# Side-chain choices in a minibinder against a Methanothrix STAS domain

An exposed isoleucine on a target helix was the landmark of this site. Beside it ran a patch of serines and leucines, bordered by an arginine and a lysine. The target was a STAS domain protein from an unclassified Methanothrix, and the binder was a 67-residue minibinder. All structures here were modelled, so read every effect on binding as a prediction and not a measurement.

Target sequence: MDIRESILGDVTVISISGRIDLTSVGELEARLNKAIDVSSMIVIDLEETAYISSSGLRVLLAGLKRLGRQNGHMRLAAPQLMVRNVLEISGLCNLFSIQRNLKEALDSLQAVGKIS

Starting binder: NPNAPAPATPEEQKKMEEILAMVKDLDPDVYKVFSQAYEKMKKGEFTKKQIKEGITFHRNMAIDEAQ

Co-folded model of the target and the binder:
Amino acid sequence: MDIRESILGDVTVISISGRIDLTSVGELEARLNKAIDVSSMIVIDLEETAYISSSGLRVLLAGLKRLGRQNGHMRLAAPQLMVRNVLEISGLCNLFSIQRNLKEALDSLQAVGKIS
Amino acid sequence: NPNAPAPATPEEQKKMEEILAMVKDLDPDVYKVFSQAYEKMKKGEFTKKQIKEGITFHRNMAIDEAQ
Repeated sequence: MDIRESILGDVTVISISGRIDLTSVGELEARLNKAIDVSSMIVIDLEETAYISSSGLRVLLAGLKRLGRQNGHMRLAAPQLMVRNVLEISGLCNLFSIQRNLKEALDSLQAVGKIS
Repeated sequence: NPNAPAPATPEEQKKMEEILAMVKDLDPDVYKVFSQAYEKMKKGEFTKKQIKEGITFHRNMAIDEAQ
């Protein structure tokens, strides 16, 4: 698993390559928590994410709830087939704001920033 | 046809109801969305393969939540 972080205006983009499983979920949790410490607008870019475990989704959900308490926002961008299937069959697609690609995720957050 | 949508069997429903009972007191948001997925399973909106995978995923997430 590889995690890359980019800052685009007020938005922090966390890009995850490979597999989010029991061996890598701790790094994801640490990096996500640090990003939320300093940013209220987070995009999780899943374009190169091949697999996510239940513990990985638990970490993302905890981040979403933390951002919600701070009036922040999270977007999941570009989930591929396996990750999309897990989100659908788990029902978690009804909690996350999921965008088809990174550009649409960023656009949706810039719209929120203009209104607030 | 395992790739065709089909309603969850009584055995599959019992497994999901046990999982929902585990989650209900732990996380109301997870309980709500798991319940929405369960309603789709009962209505036959998922394939048999999706139901099997979904039950496994819900059970594993409920176990993680309890820890």

At the start, binder helix 3 laid Phe57 and Met61 across the serine and leucine patch, while binder Phe46 and Gln50 rested against target Ile89. Binder Asp27 and Asp29 paired with target Lys65. Each mutant was made from, and compared with, the best design so far, called the parent. Swaps always refer to binder residues.

## The Lys65 edge and the Ile89 flank

The first mutant was Asp29Asn + Met41Ile, both in helix 2. Asp29 had leaned on target Lys65 and formed a salt bridge with it, while Met41 only grazed target Ile89. The pair ranked far worse, and no reliable bound arrangement emerged. Removing a negative charge near the lysine may have been the cause, but the effects of the two swaps could not be separated.

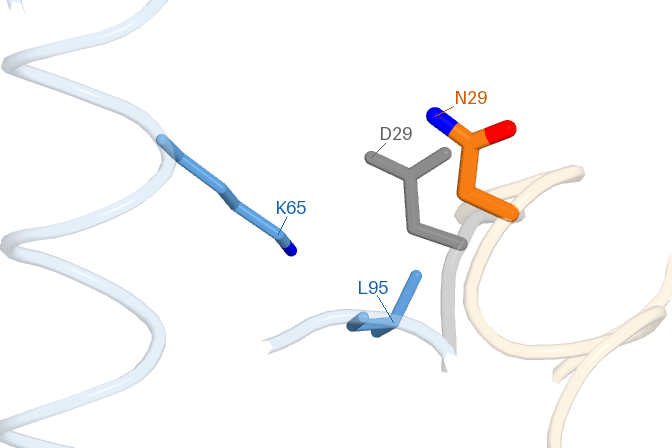
Asp29Asn beside target Lys65 and Leu95, with the old side chain in gray, the new one in orange and target residues in blue. These views use one predicted model apiece and draw its polar contacts as dashes; the text follows the consensus of the predictions, so the two can differ.

Gly54Ile put a branched side chain on helix 3, where glycine had hardly reached target Ile89. The modelled interface deteriorated. Ile54 did settle against Ile89, but binder Phe46 lost its contact there, and the hydrogen bonds from binder Gln50 to target Asn85 and from binder Gln36 to target Asn94 disappeared. Isoleucine probably took more room than was available and displaced its neighbours.

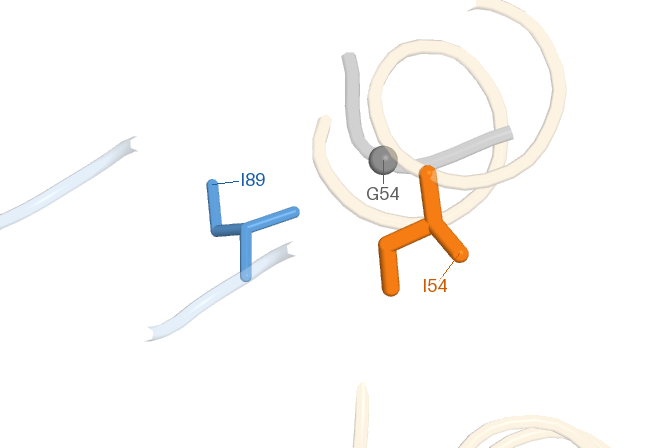
Gly54Ile next to target Ile89.

## Around Ser54 and Ser90

Asn60Asp added a charge at a helix 3 position that just brushed target Ser54. It was predicted to be tolerated, with no real gain, so the parent stayed. Aspartate made the same faint contact, suggesting that the interface depended little on this amide.

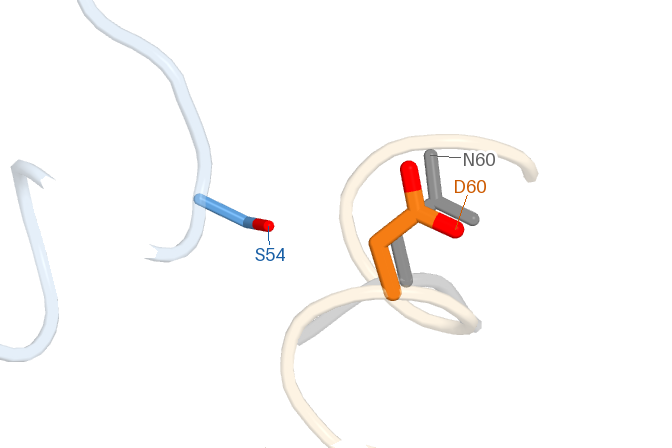
Asn60Asp near target Ser54.

In helix 2, Phe34Leu replaced a ring that had only marginal contact with target Ser90. This mutant was expected to be a much weaker binder, and its placement on the target was uncertain. So faint a contact did not explain the loss. The ring may have supported the binder's own helix packing.

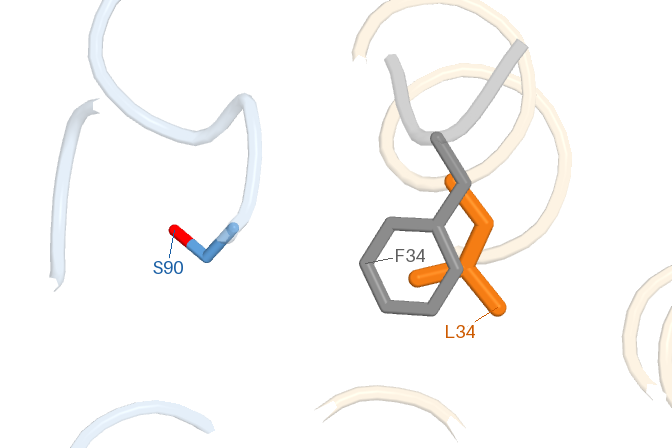
Phe34Leu with target Ser90.

Phe57Arg changed a helix 3 residue nestled among target Ser54, Leu57, Val86 and Ser90. The swap was predicted to be severely damaging, and it left no dependable model of the complex. A likely reason was that this partly hydrophobic hollow suited a flat ring and offered little to compensate for burying a charge.

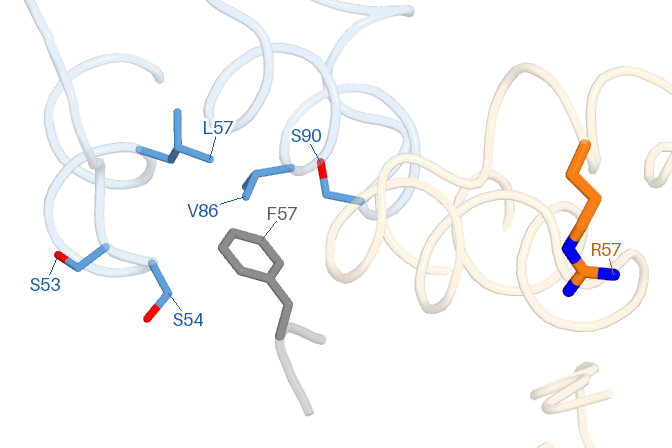
Phe57Arg, overlaid on the parent's pose, with target Ser53, Ser54, Leu57, Val86 and Ser90.

One turn along, Met61Thr shortened a side chain that lay against target Ser54, Arg58 and Leu92. It ranked worse, and the binder could not be positioned with confidence. Threonine probably lacked the reach to cover this surface, and its beta-branching is also less favourable in a helix.

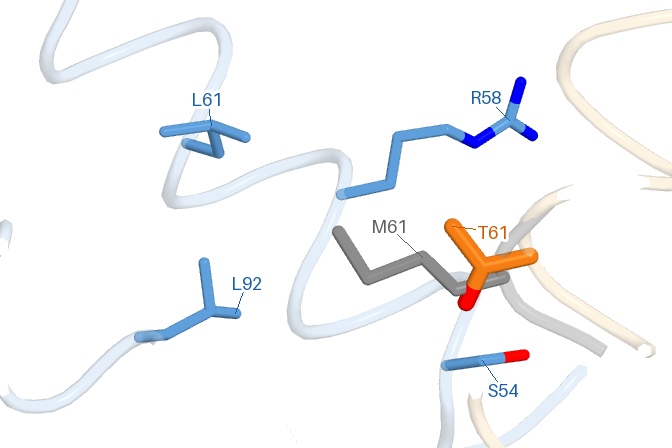
Met61Thr among target Ser54, Arg58, Leu61 and Leu92.

## The polar rim

Gln50Tyr replaced the helix 3 glutamine that hydrogen-bonded to target Asn85 and rested on Ile89. The mutant ranked far below the parent and gave no trustworthy pose. Glutamine offers a slim, flexible stem with a polar tip, and a rigid tyrosine ring presumably could not fill both roles in that space.

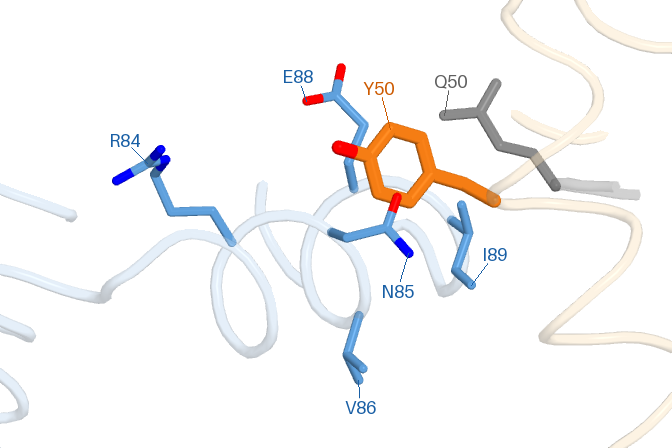
Gln50Tyr, overlaid on the parent's pose, with target Arg84, Asn85, Val86, Glu88 and Ile89.

Asp29Glu lengthened the helix 2 acid that paired with target Lys65. The ranking was essentially unchanged, and the swap was not kept. Glu29 lay against target Leu95 and no longer bridged to the lysine. That particular salt bridge therefore looked dispensable, although a negative charge in the area may still have helped.

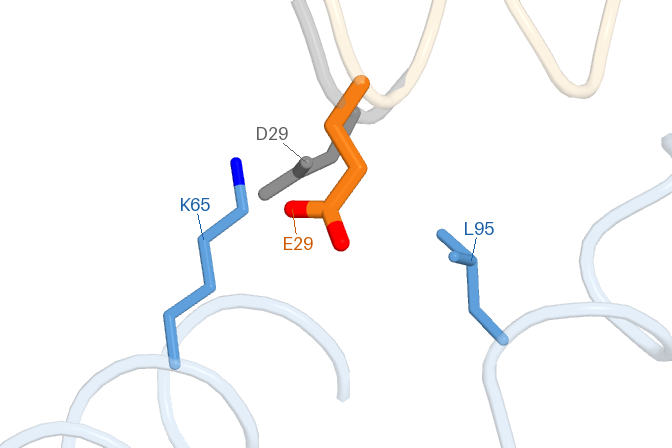
Asp29Glu with target Lys65 and Leu95.

Phe34His put a smaller, polar ring at the helix 2 position that skimmed target Ser90. A weaker binder was expected. His34 held no consistent target contact, binder Val33 shifted from target Gly91 and Leu95 to Leu92, and binder Gln36 lost its hydrogen bond to target Asn94. Binder Asp64 gained one to target Ser55. These scattered changes suggested that Phe34 helped set how the helices sat on the target.

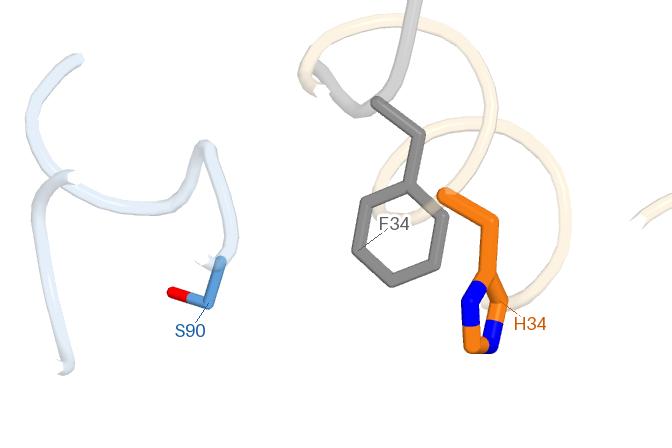
Phe34His near target Ser90.

## The Arg58 and Lys65 helix

Near the end of helix 3, Glu65Gly removed a side chain that made only glancing contact with target Arg58. The mutant ranked about level with the parent, which was retained. Glycine also scarcely touched the arginine, so the glutamate had apparently contributed little despite its complementary charge.

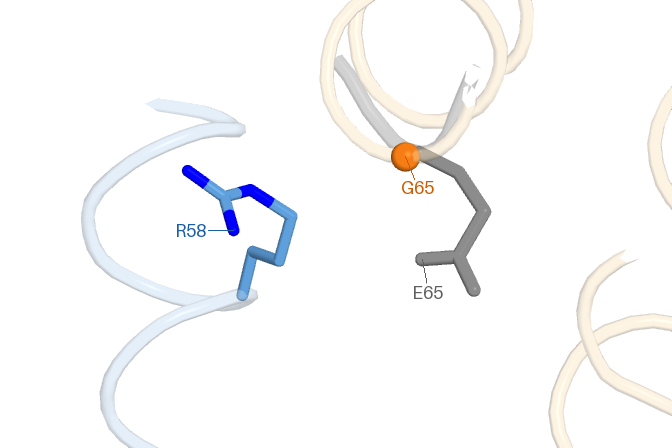
Glu65Gly beside target Arg58.

Asp27Gln neutralised and lengthened the loop residue that formed a salt bridge with target Lys65. The predicted damage was large, with no convincing bound pose. The charge pair may have anchored this edge, though aspartate could also have been shaping the loop ahead of helix 2.

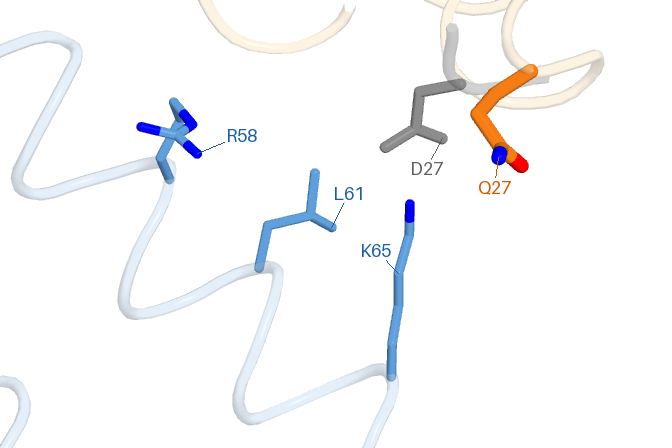
Asp27Gln with target Arg58, Leu61 and Lys65.

Glu65Leu placed a hydrophobic side chain where glutamate had grazed target Arg58. The modelled interface improved greatly, and this mutant became the parent. Leu65 packed against the arginine. Elsewhere, binder Lys40 gained a salt bridge with target Glu88, and binder Asp29 and Phe57 reached target Leu95 and Leu92, respectively. Arginine has a long aliphatic stem that leucine can cover, and this may have helped seat the whole binder.

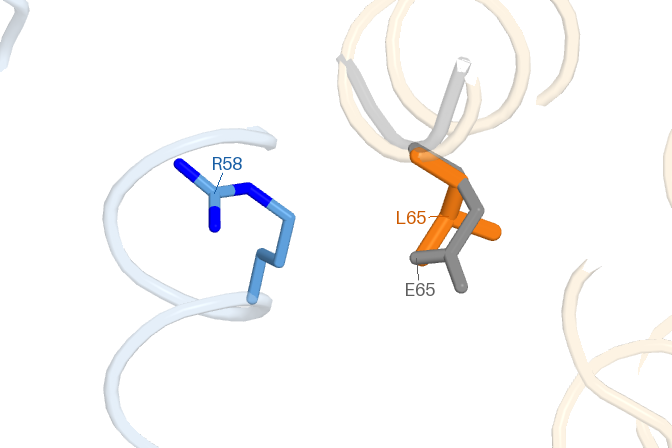
Glu65Leu beside target Arg58.

## The helix 3 face and the leucine patch

Gln50Asp + Asp64Gly altered both ends of helix 3. Gln50 had contacted target Asn85 and Ile89, while Asp64 in this parent hydrogen-bonded to target Ser54 and Ser55, including the Ser55 backbone. The double mutant was expected to bind far more weakly, and its docking was unresolved. Shortening both side chains plausibly released polar tethers at either end, but neither swap could be blamed individually.

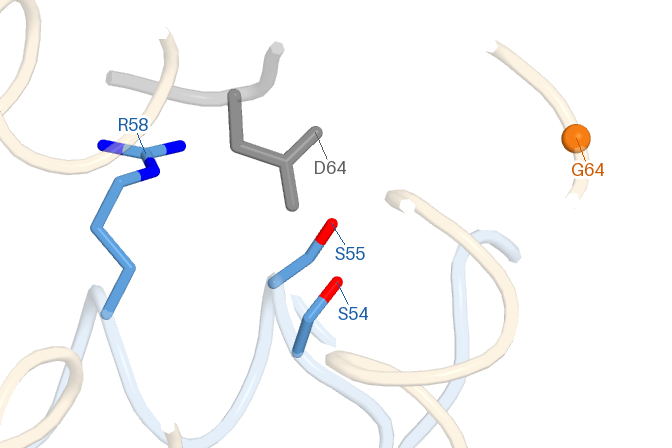
Asp64Gly, overlaid on the parent's pose, with target Ser54, Ser55 and Arg58.

Val33Ala + Met61Phe shrank one side chain and enlarged another. Val33 in helix 2 had touched target Gly91, Leu92, Asn94 and Leu95, and Met61 had touched target Ser54, Leu57 and Arg58. This combination ranked better, and both swaps were carried forward.

Phe61 kept the methionine's partners and added target Leu61 and Leu92, while Ala33 still met Leu92 and Leu95. Binder Asp64 gained a salt bridge with target Arg58, although binder Gln50 lost its hydrogen bond to target Asn85. The ring may have filled the leucine patch more fully while alanine eased the fit, but neither swap was tested alone.

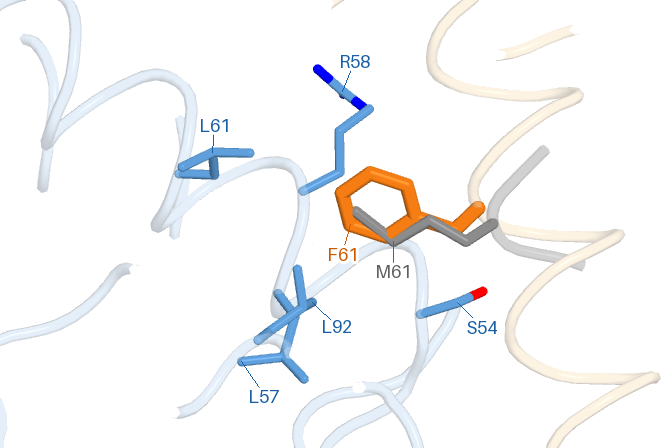
Met61Phe among target Ser54, Leu57, Arg58, Leu61 and Leu92.

## The stretch from Ile89 to Leu95

His58Tyr enlarged a helix 3 residue that sat against target Ser90 and hydrogen-bonded to its backbone. The modelled interface deteriorated sharply. Tyr58 still touched Ser90, but its hydrogen bond went to the backbone of target Ile89, and binder Asp64 picked up packing against target Ser55. The contacts alone did not account for so large a drop. Perhaps the longer side chain fitted poorly this close to the target backbone.

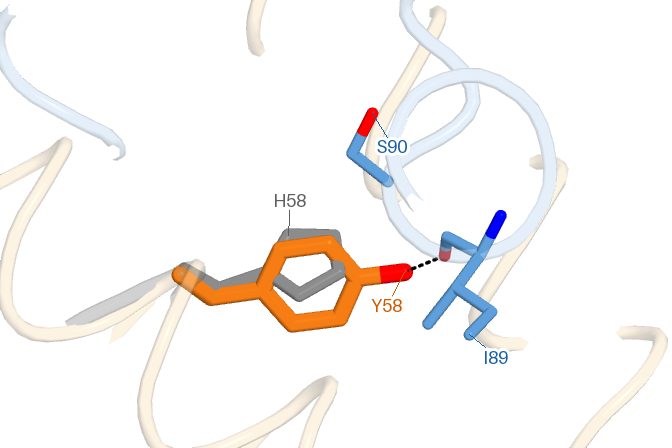
His58Tyr with target Ile89 and Ser90.

Val30Thr + Ala37Tyr changed two lightly engaged helix 2 residues, Val30 near target Leu61 and Leu95, and Ala37 near target Ile89, Ser90 and Gly91. Together they were predicted to be damaging. Thr30 stayed marginal, Tyr37 pressed on Ile89, and binder Leu65 regained packing with target Arg58 that had lapsed in the parent. However, target Glu88 lost both its salt bridge with binder Lys40 and its contact with binder Phe46. Crowding by tyrosine was one possible cause, and a polar threonine near leucines was another.

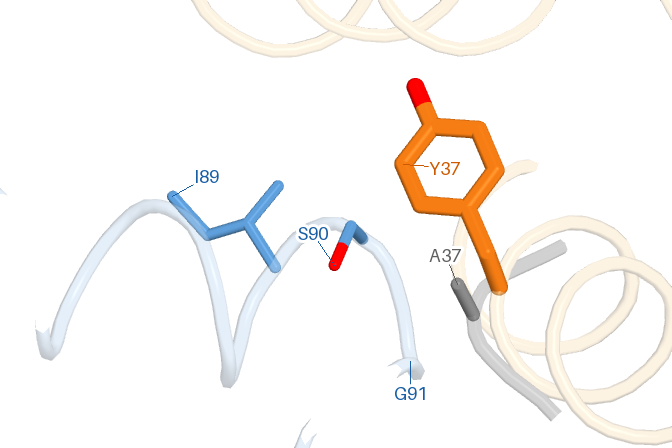
Ala37Tyr with target Ile89, Ser90 and Gly91.

Phe34Trp expanded the helix 2 ring, which by now rested on target Leu92. It ranked much worse. Trp34 hydrogen-bonded to the backbone of target Ser90, but neither it nor binder Ala33 packed against Leu92. Since leucine, histidine and tryptophan had all fared worse, the position seemed to need both the size and the nonpolar character of phenylalanine.

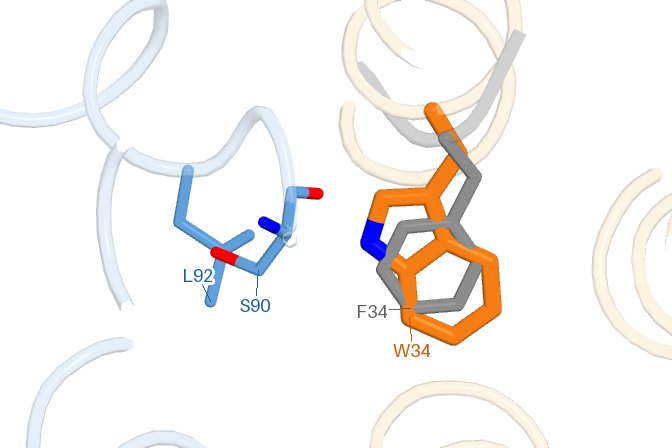
Phe34Trp with target Ser90 and Leu92.

Gly54Ala added a methyl group to helix 3, where glycine still barely reached target Ile89. The swap was predicted to be advantageous and was kept. Ala54 packed against Ile89, binder Gln50 and Glu53 gained hydrogen bonds to target Asn85, and binder Asp64 settled against target Ser55, though binder Phe61 lost touch with target Leu61. Alanine probably filled a gap too small for the isoleucine tried in an earlier parent, and it may also have steadied the helix.

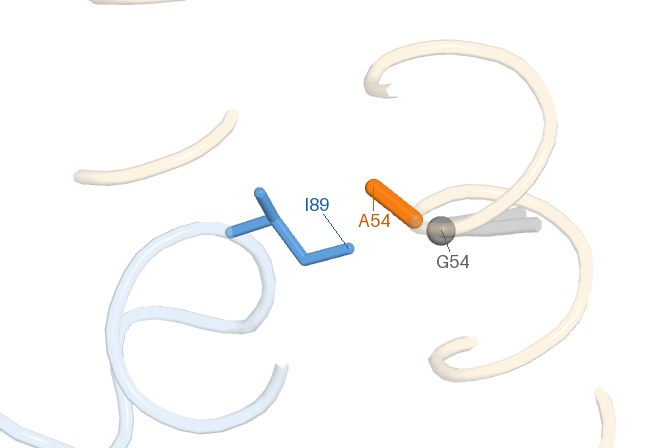
Gly54Ala next to target Ile89.

## The whole interface

That last mutant was the best design overall. It carried Val33Ala + Gly54Ala + Met61Phe + Glu65Leu, ranked far better than the start, and had a confidently predicted interface.

Final binder: NPNAPAPATPEEQKKMEEILAMVKDLDPDVYKAFSQAYEKMKKGEFTKKQIKEAITFHRNFAIDLAQ

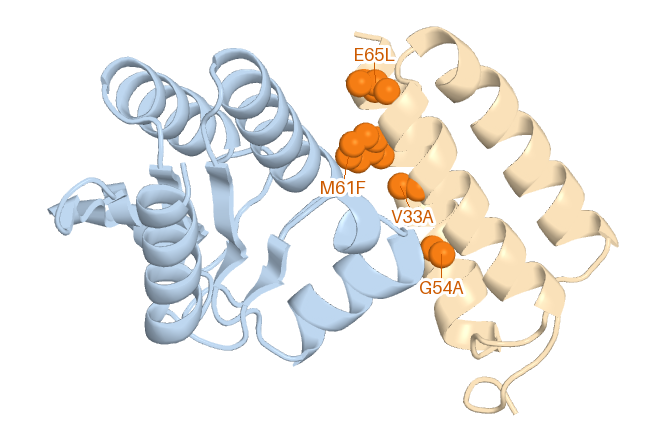
The final complex, with the target in pale blue, the binder in pale orange and side chains that differ from the start as orange spheres.

Against this target, the predictions favoured a hydrophobic stripe along binder helix 3, with each side chain sized to its space. That meant a small alanine at 54 against target Ile89, phenylalanines at 57 and 61 over the serine and leucine patch, and leucine at 65 against target Arg58. Binder Phe61 was favoured together with Ala33, while binder Phe34 and His58 were best left unchanged.

Around that core, the models favoured keeping the polar partners: binder Asp27 for target Lys65 and binder Gln50 for target Asn85, with less direct support for binder Lys40 at target Glu88 and binder Asp64 at target Arg58. Either acid served at binder position 29. The predictions argued against a charge at binder position 57, a short polar residue at 61, loss of the acid at 27, and bulky replacements at 34, 50, 54 or 58, even when the larger side chain made a new contact of its own.